Mutating a minibinder against a pyridoxamine 5'-phosphate oxidase domain protein

Our target was a pyridoxamine 5'-phosphate oxidase N-terminal domain-containing protein from the Terrabacteria group.

The target sequence: MNDVVKFLSENPVQYLATVGRDGKAKCRPFMFCFEKDGRLWFCTNNQKEVYADMQNNPYIEVCVSNAGFAWIRLNDKAVFENNMEVKQACLDNPIVKQQYQSADNPIFEVFYLVEGNATIADFSGNPPRQFEL

The starting minibinder, 93 residues long: RRLEDYDEDFEIILYEKKGEIVIRVIFKTDDGEEEMPPMRFPKSLSEEEILKKAKEYVQIFLMEAEDIEPEEFEKLVKRVKERIEKLLEEIKS

Predicted structure:
């Protein structure tokens, strides 16, 4: 978990893939928020297609690479929770604050990942490192 | 000293104040202008590090503001980064 959180925190601009409501893969840039209580937290706007996709099929993959040509993959299930403490913590980011203003904004959603794996791989020829979430 | 640059999609204002480099980015949309929260960096921070962090903030802002197509996202981020880089070179020269 520490290596996973470190990789995600050092590379906060990521890509999140969903299964579209048409059954096709969809992908867009996405931001990691932080780890809290052993969970990896993300936020989104419930008016976006990414949210509708996850409501229809909660299985997603997050991928990001670093400058050293290593990459992490999170292949997991998204779980949405109306968690006011997490929402308040997300608002410490001024961009998130400008977008939503308050934790009780009805379009503001947070979610964490469960039931999945994180792998960190590179071009060394060594097998990928596996981490349970 | 205050530097400005712009194109049809955005304006950048960059200045030095009280030992900080301040960067403002204003995007132009169909509904008017939308400004990112101003970015502030110690003047002692390297140009490379300022540019890396500024790029990340621009990416995060654009991801949060709307569903943007990946190719359009990458092109816009690149254009903003290049103009910030130009102004950083100018203010530090």
């Amino acid at each position: 978990m520490n290596d996973v959180v470190k990789f995600l925190s050092e590379n906060p601009v990521q890509y999140l893939a969903t299964v579209g409501r048409d059954g096709k893969a969809k992908c867009r840039p996405f931001m990691f928020c932080f780890e809290k209580d052993g969970r990896l937290w993300f936020c989104t706007n419930n008016q976006k297609e990414v949210y509708a996709d996850m409501q229809n099929n909660p299985y997603i993959e997050v991928c990001v690479s670093n400058a050293g040509f290593a990459w992490i993959r999170l292949n997991d299930k998204a779980v949405f929770e109306n968690n006011m403490e997490v929402k308040q913590a997300c608002l410490d980011n001024p961009i998130v604050k400008q977008q939503y203003q308050s934790a009780d904004n009805p379009i503001f959603e947070v979610f964490y990942l469960v039931e999945g794996n994180a792998t960190i791989a590179d071009f060394s020829g060594n097998p990928p490192r596996q981490f349970e979430l | 000293r205050r530097l400005e640059d712009y194109d049809e999609d955005f304006e950048i204002i960059l200045y030095e104040k009280k030992g900080e480099i301040v960067i403002r980015v204003i995007f132009k949309t169909d509904d008017g202008e939308e400004e990112m929260p101003p970015m502030r960096f110690p003047k002692s921070l390297s140009e490379e590090e300022i540019l890396k962090k500024a790029k990340e903030y621009v990416q995060i802002f654009l991801m949060e503001a709307e569903d943007i197509e990946p190719e359009e996202f990458e092109k816009l981020v690149k254009r903003v980064k290049e103009r910030i880089e130009k102004l950083l070179e100018e203010i530090k020269s």

All the structures and binding effects described here came from prediction, and none was measured.

We began with p.Phe73Trp and p.Glu74Gln in the binder's second helix, where Phe73 rested on the target's Pro29 and Glu74 hydrogen-bonded to its Tyr15. The variant ranked lower than the starting design, our first template. It had no reliable pose, so we could only suspect that tryptophan was too bulky or glutamine a poorer hydrogen-bond acceptor.

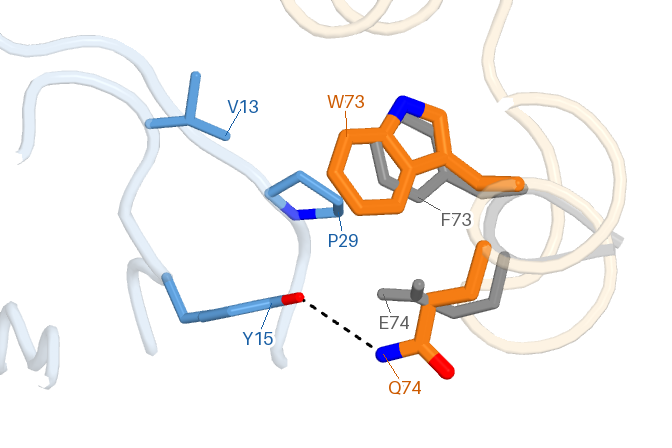
Here are p.Phe73Trp and p.Glu74Gln by the target's Val13, Tyr15 and Pro29, with old side chains gray, new ones orange and target residues blue. These views use one predicted model apiece and draw its polar contacts as dashes; the discussion ignores those that don't recur across predictions.

Round two paired p.Gln59Ile with p.Phe73Val. Gln59, in the first helix, lay against the target's Val13, while Phe73 covered its Pro29. This pair also ranked lower, with an uncertain placement. Both newcomers branch close to the backbone, which helices tend to disfavor, and valine may have fallen short of the proline.

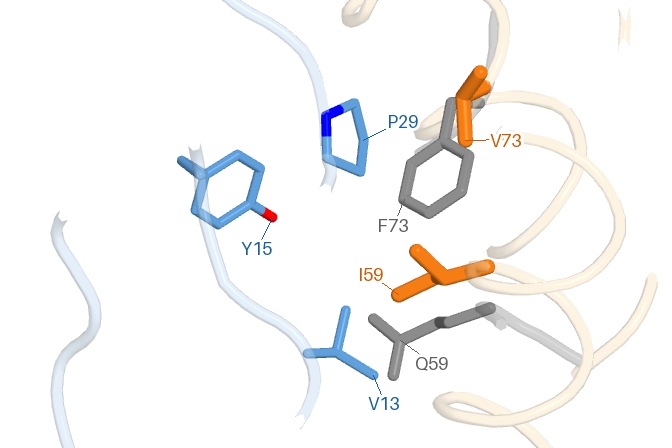
The mutations p.Gln59Ile and p.Phe73Val appear with the target's Val13, Tyr15 and Pro29.

Next came p.Glu56Asp, p.Gln59Arg, p.Glu64Lys and p.Asp67Lys. Glu56 had no lasting contact, and Gln59 touched the target's Val13. Glu64 met the target's Ile95 and used its backbone to bond with Gln99, while Asp67, in the loop between the helices, grazed the target's Lys48 and Glu49. The set ranked lower, and no dependable pose emerged. Added positive charge near the target's Lys48 was one plausible cause.

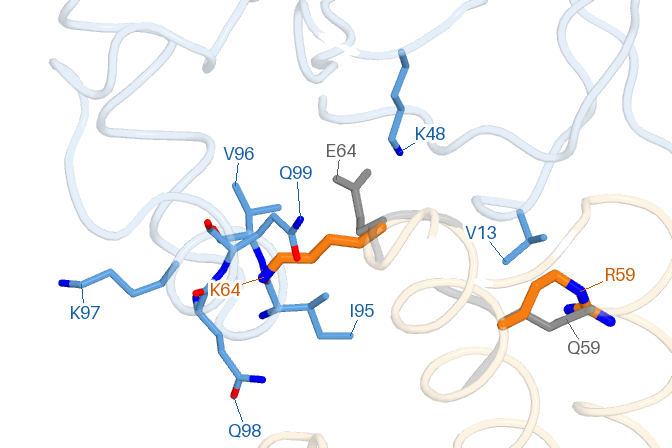
Overlaid on the template's pose, p.Glu64Lys and p.Gln59Arg are shown with the target's Val13, Lys48, Ile95 and Gln99.

Round four combined p.Ile60Leu, p.Phe61Tyr, p.Ala65Val and p.Glu74Pro. On the target, Ile60 touched Met31 and Ile95, Phe61 touched Ile95, Ala65 brushed Gln99, and Glu74 bonded to Tyr15. Again the template ranked higher, and the variant could not be placed with confidence. Proline cannot supply that side-chain bond and may have distorted the helix, though any of the four could have contributed.

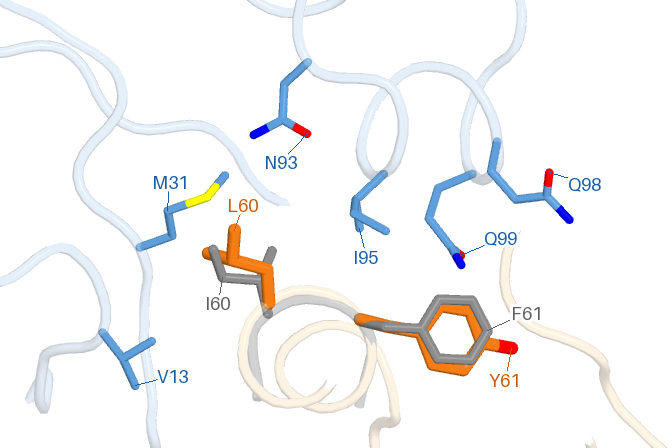
This view shows p.Ile60Leu and p.Phe61Tyr near the target's Met31 and Ile95.

Then we had p.Glu66Phe alone, at a loop residue with no persistent target contact. It ranked far higher and became the template. The backbone of Phe66 now hydrogen-bonded to the target's Lys48, Asp67 bonded to the backbone of the target's Glu49, and Pro70 settled on the target's Tyr15. Notice that the ring itself gained no contact. Its effect was probably indirect, perhaps shaping the loop or removing a negative charge from an already acidic stretch.

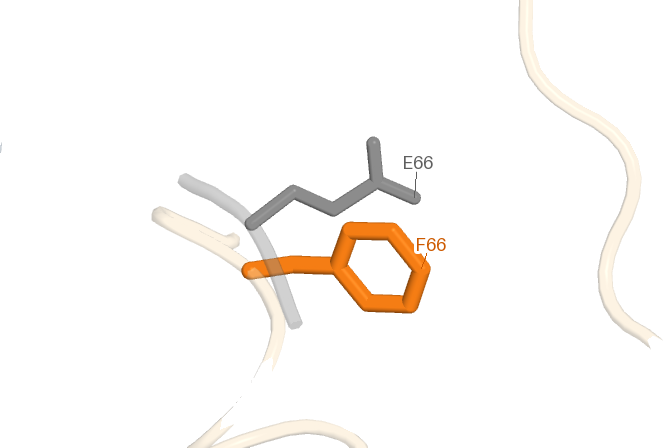
The mutation p.Glu66Phe is shown with no target residue near enough to draw.

Round six brought p.Tyr57Trp, p.Gln59Tyr, p.Phe66Tyr and p.Pro70Gln. Tyr57 had leaned on the target's Ile95, Gln59 on its Val13, and Pro70 on its Tyr15, Arg28 and Pro29, while Phe66 made the backbone bond to its Lys48. The result ranked far lower and lacked a trustworthy pose. Larger rings may have crowded the interface, or losing proline may have loosened the second helix's start.

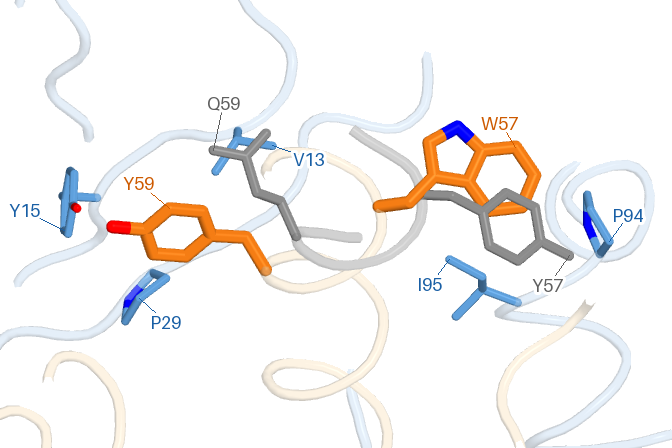
Here p.Tyr57Trp and p.Gln59Tyr are drawn with the target's Val13, Pro94 and Ile95.

In round seven, p.Ile60Tyr and p.Glu74Asp replaced the residue touching the target's Met31 and Ile95 and the one bonded to its Tyr15. Far lower was where this pair ranked, with its position unresolved. Tyrosine may have needed too much room, and the shorter aspartate may have struggled to reach the target's hydroxyl.

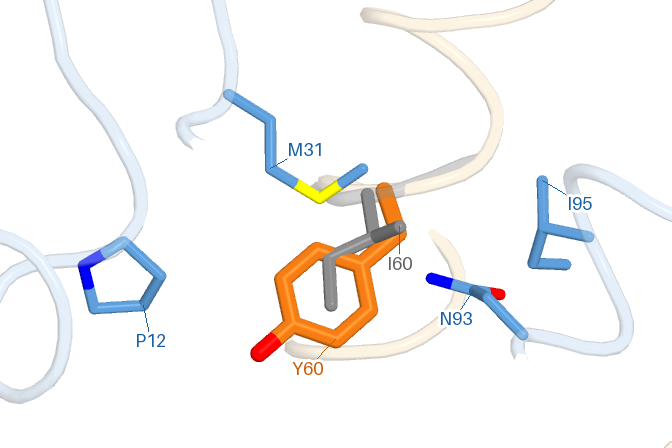
The mutation p.Ile60Tyr appears among the target's Pro12, Met31, Asn93 and Ile95.

We moved to p.Glu64Ala, p.Phe66Leu, p.Phe73Tyr and p.Glu74Arg. The backbones of Glu64 and Phe66 both bonded to the target's Lys48, and Glu64 also touched its Ile95. Phe73 covered the target's Val13 and Pro29, and Glu74 held its Tyr15. The combination ranked far lower, with no convincing pose. Alanine probably offered less packing and arginine removed an acceptor, but their effects could not be separated.

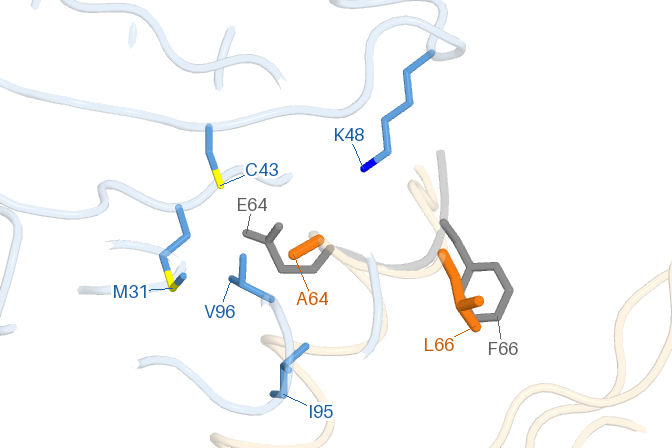
Set on the template's pose, p.Glu64Ala and p.Phe66Leu are shown with the target's Met31, Lys48 and Ile95.

Round nine introduced p.Thr29Met, p.Ile60Ala, p.Met63Ile and p.Asp67Glu. The binder's Thr29, in a loop, had no regular contact, and Ile60 touched the target's Met31 and Ile95. Met63 sat on the target's Val13, Pro29, Phe30 and Met31, with a backbone bond to Lys48. Asp67 touched the target's Lys48 and bonded to the backbone of its Glu49, close to that residue's like charge.

This variant ranked higher, and all four mutations entered the template. Met29 still made no steady contact, Ala60 kept only the target's Met31, and Ile63 preserved methionine's contacts. Glu67 packed on the target's Lys48 and Glu49 and bonded to the backbone of both Glu49 and Val50. Its longer reach may have eased repulsion, and alanine may have relieved crowding, but no mutation could claim the gain alone.

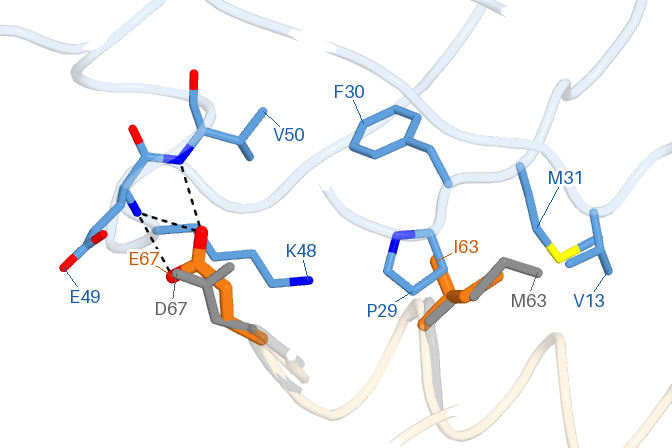
The mutations p.Met63Ile and p.Asp67Glu appear with the target's Val13, Pro29 to Met31, and Lys48 to Val50.

Round ten joined p.Glu35Phe, p.Pro37Arg, p.Gln59Tyr and p.Ala60Tyr. Glu35, on a strand, bonded through its backbone to the target's Gln98, and the nearby loop residue Pro37 touched the target's Ile95 and Gln98. Gln59 and Ala60 met the target's Val13 and Met31, respectively. The variant ranked far lower. Phe35 and Tyr59 kept the old contacts, Tyr60 added the target's Pro12 and Ile95, and Glu67 gained a salt bridge to its Arg28. However, Arg37 and Phe61 lost the target's Ile95, and Pro70 lost its Pro29, suggesting that the added bulk had shifted the binder.

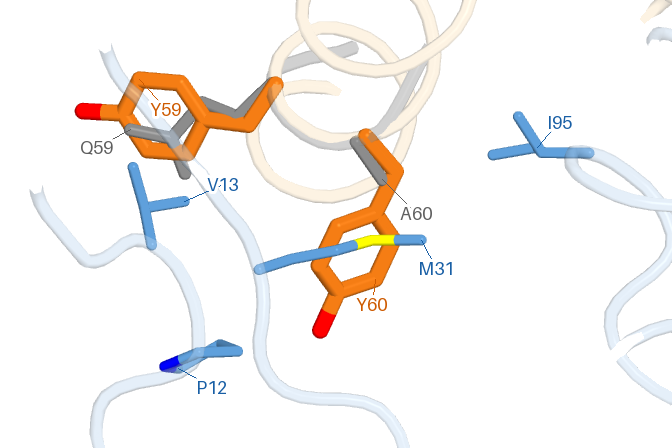
Here are p.Ala60Tyr and p.Gln59Tyr beside the target's Pro12, Val13, Met31 and Ile95.

After that came p.Glu34Ser and p.Ile63Tyr. Glu34, on the strand, only skimmed the target's Gln99, whereas Ile63 occupied the patch formed by its Val13, Pro29, Phe30 and Met31 and bonded to its Lys48. This design ranked far lower and could not be reliably positioned. A tyrosine too large for that hydrophobic patch seemed the likelier culprit.

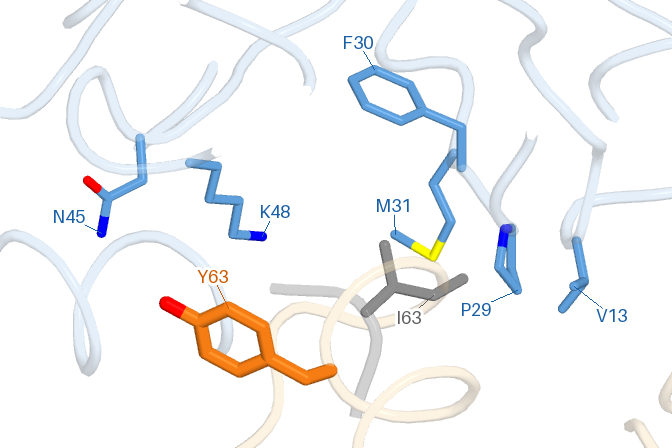
The mutation p.Ile63Tyr is shown with the target's Val13, Pro29, Phe30, Met31 and Lys48.

Round twelve tested p.Glu34Tyr by itself, at the residue skimming the target's Gln99. It ranked level with the template, which we kept. Tyr34 formed no lasting contact, so this position apparently contributed little to predicted binding.

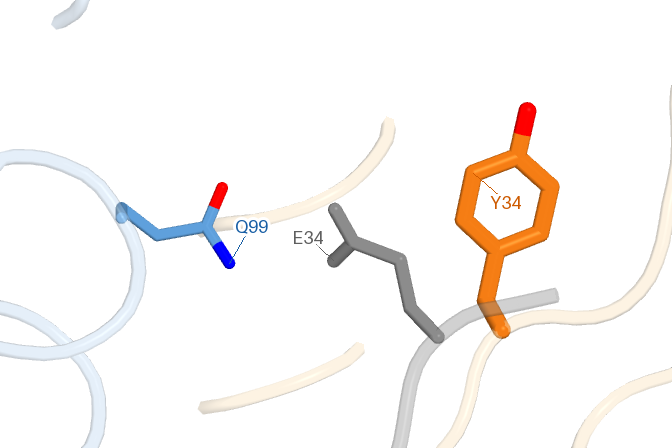
This view shows p.Glu34Tyr and the target's Gln99.

Round thirteen changed the loop and second helix with p.Glu67Gln, p.Ile68Gly, p.Pro70Tyr and p.Phe73Arg. On the target, Glu67 gripped Lys48 through Val50, Ile68 brushed Arg28 and Pro29, Pro70 lay on Tyr15 and Cys27 through Pro29, and Phe73 covered Val13 and Pro29. The design ranked far lower, and its pose was doubtful. Glycine may have slackened the loop, while arginine put a charge where a nonpolar ring had been.

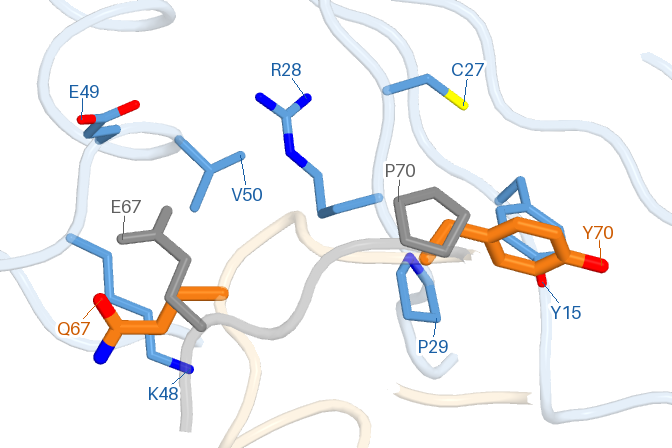
Superposed on the template's pose, p.Glu67Gln and p.Pro70Tyr appear with the target's Tyr15, Cys27 to Pro29, and Lys48 to Val50.

The next set was p.Ile63Leu, p.Glu64Ser, p.Glu67Pro and p.Phe73Tyr. Ile63 filled the target's hydrophobic patch, and Glu64 touched its Ile95 and Val96, both making backbone bonds to its Lys48. Glu67 bonded to the target's Glu49 and Val50, and Phe73 covered its Val13 and Pro29. The template ranked far higher than this variant, for which no credible pose appeared. Proline, with no carboxylate, probably could not reproduce Glu67's bonds, although the other mutations may have hurt too.

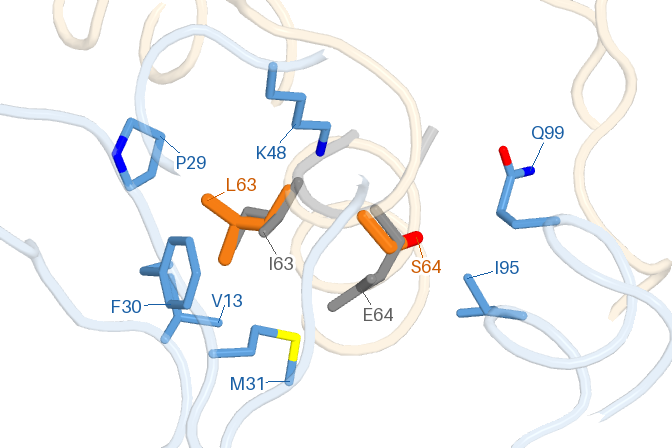
The mutations p.Glu64Ser and p.Ile63Leu, laid on the template's pose, are drawn with the target's Pro29, Met31, Lys48 and Ile95.

Round fifteen took p.Ile63Leu with p.Glu64Leu, at the same neighbors that packed on the target's patch and its Ile95 and Val96 while bonding to its Lys48. The pair ranked far lower. The leucines kept that packing, and Ala65 even gained the target's Gln99, but both backbone bonds to the target's Lys48 vanished. Side chains can influence where a backbone sits, and these had probably nudged the helix end out of position.

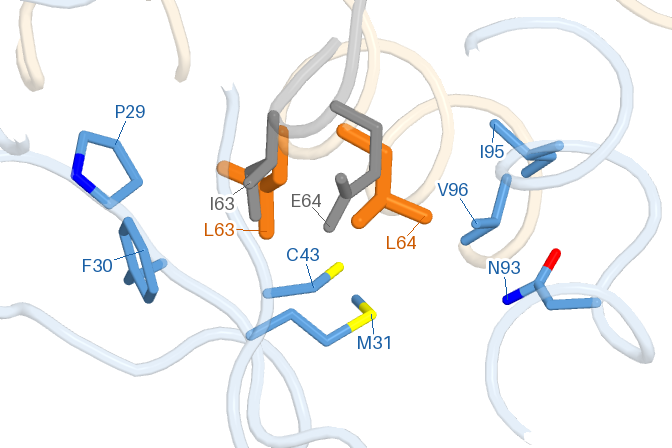
Here p.Ile63Leu and p.Glu64Leu sit by the target's Pro29, Phe30, Met31, Ile95 and Val96.

Then came p.Glu64Gln and p.Ile68Leu. Glu64 held the target's Lys48, Ile95 and Val96, while Ile68 merely brushed its Arg28 and Pro29. This pair ranked higher and gave us a new template. Both new residues kept the old contacts, and Pro70 actually lost the target's Pro29, so contacts did not explain the gain. Perhaps a neutral amide of the same length was cheaper to bury, or leucine suited the loop better.

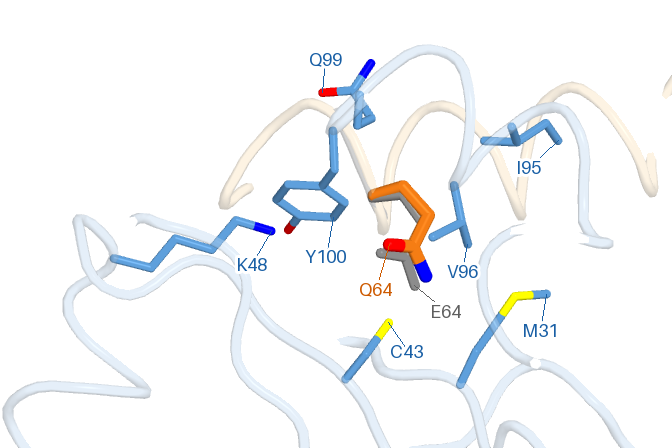
The mutation p.Glu64Gln is shown with the target's Met31, Lys48, Ile95, Val96 and Tyr100.

In round seventeen, p.Glu67Trp and p.Glu69Tyr replaced the glutamate bonded to the backbone of the target's Glu49 and Val50 and another that grazed its Cys27. The variant ranked far lower, with no well-defined pose. A large indole was presumably a poor substitute for a carboxylate accepting backbone hydrogen bonds.

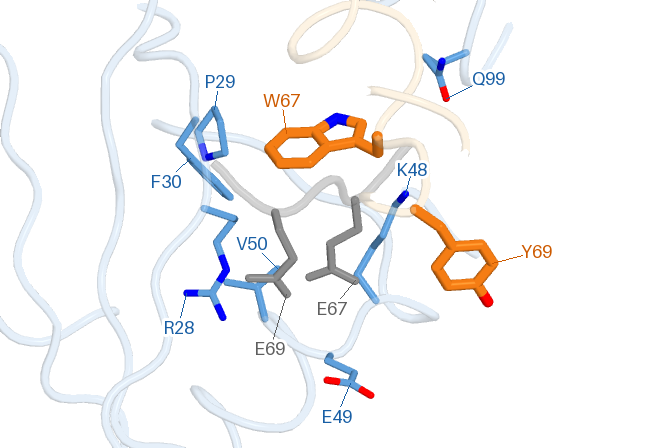
This view shows p.Glu67Trp and p.Glu69Tyr with the target's Arg28, Lys48, Glu49 and Val50.

Round eighteen combined p.Ala60Leu, p.Phe61Met, p.Phe73Leu and p.Glu74Lys. On the target, Ala60 touched Met31, Phe61 touched Ile95, Phe73 covered Val13 and Pro29, and Glu74 bonded to Tyr15. These mutations ranked far lower. Leu60 added the target's Pro12 and Ile95, and Met61 kept Ile95, but Leu73 lost the target's Val13 and Lys74 let go of its Tyr15. Despite some new contacts elsewhere, Ile63 also lost the target's Met31 and Gln64 its Val96. The binder seemed to have traded central packing for contacts at the edge.

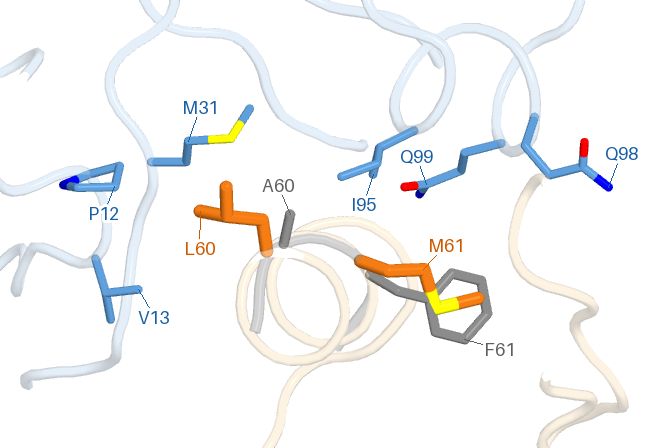
Here are p.Ala60Leu and p.Phe61Met with the target's Pro12, Val13, Met31 and Ile95.

Round nineteen was p.Phe41Tyr, at a strand position with no sustained target contact. The ranking was essentially unchanged, and the template stayed. Tyr41 did not engage the target either, which probably explained why the hydroxyl mattered so little.

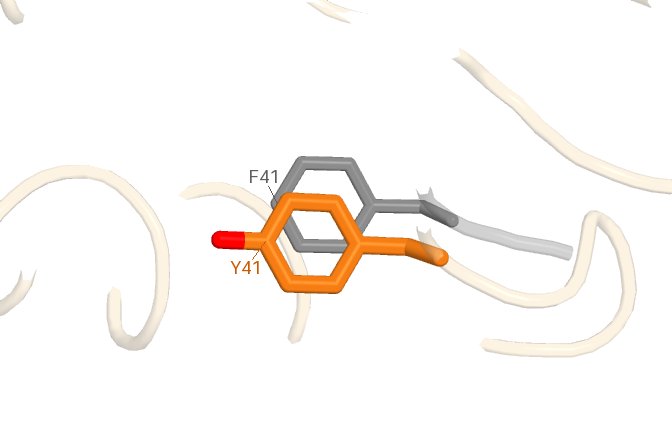
The mutation p.Phe41Tyr is shown, with no target residue close enough to include.

The best design overall was therefore the template from round sixteen, carrying p.Thr29Met, p.Ile60Ala, p.Met63Ile, p.Glu64Gln, p.Glu66Phe, p.Asp67Glu and p.Ile68Leu. It ranked far higher than the start, and its interface was predicted with confidence.

Its sequence: RRLEDYDEDFEIILYEKKGEIVIRVIFKMDDGEEEMPPMRFPKSLSEEEILKKAKEYVQAFLIQAFELEPEEFEKLVKRVKERIEKLLEEIKS

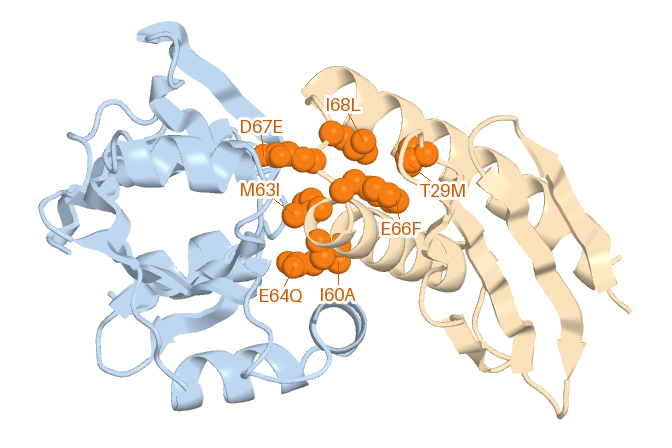
The whole final complex has the target in pale blue, the binder in pale orange and the side chains that differ from the start as orange spheres.

So what did this target want? The predictions favored a snug hydrophobic fit, with the binder's Ile63 on the target's Val13, Pro29, Phe30 and Met31, and a small Ala60 beside it. Phe61 and a long, neutral Gln64 covered the target's Ile95, and Gln59 rested on its Val13. They also favored a helix end and loop that presented the backbones of residues 63, 64 and 66 to the target's Lys48, with Glu67 bonding to the backbone of its Glu49 and Val50. Phenylalanine at 66 was the only mutation shown to help on its own.

In the second helix, the predictions favored keeping compact Pro70 and aromatic Phe73 on the target's strand residues, and Glu74 as the acceptor for its Tyr15. The binder's Glu35 and Pro37 held the target's Gln98 at the edge, while positions 34 and 41 tolerated tyrosine without benefit. Most mutations came in groups, so the warnings were less certain, but the predictions argued against bulk at 59 and 60, tyrosine or leucine at 63, giving up the acid at 67 or 74, and any extra packing bought at the cost of the bonds to the target's Lys48.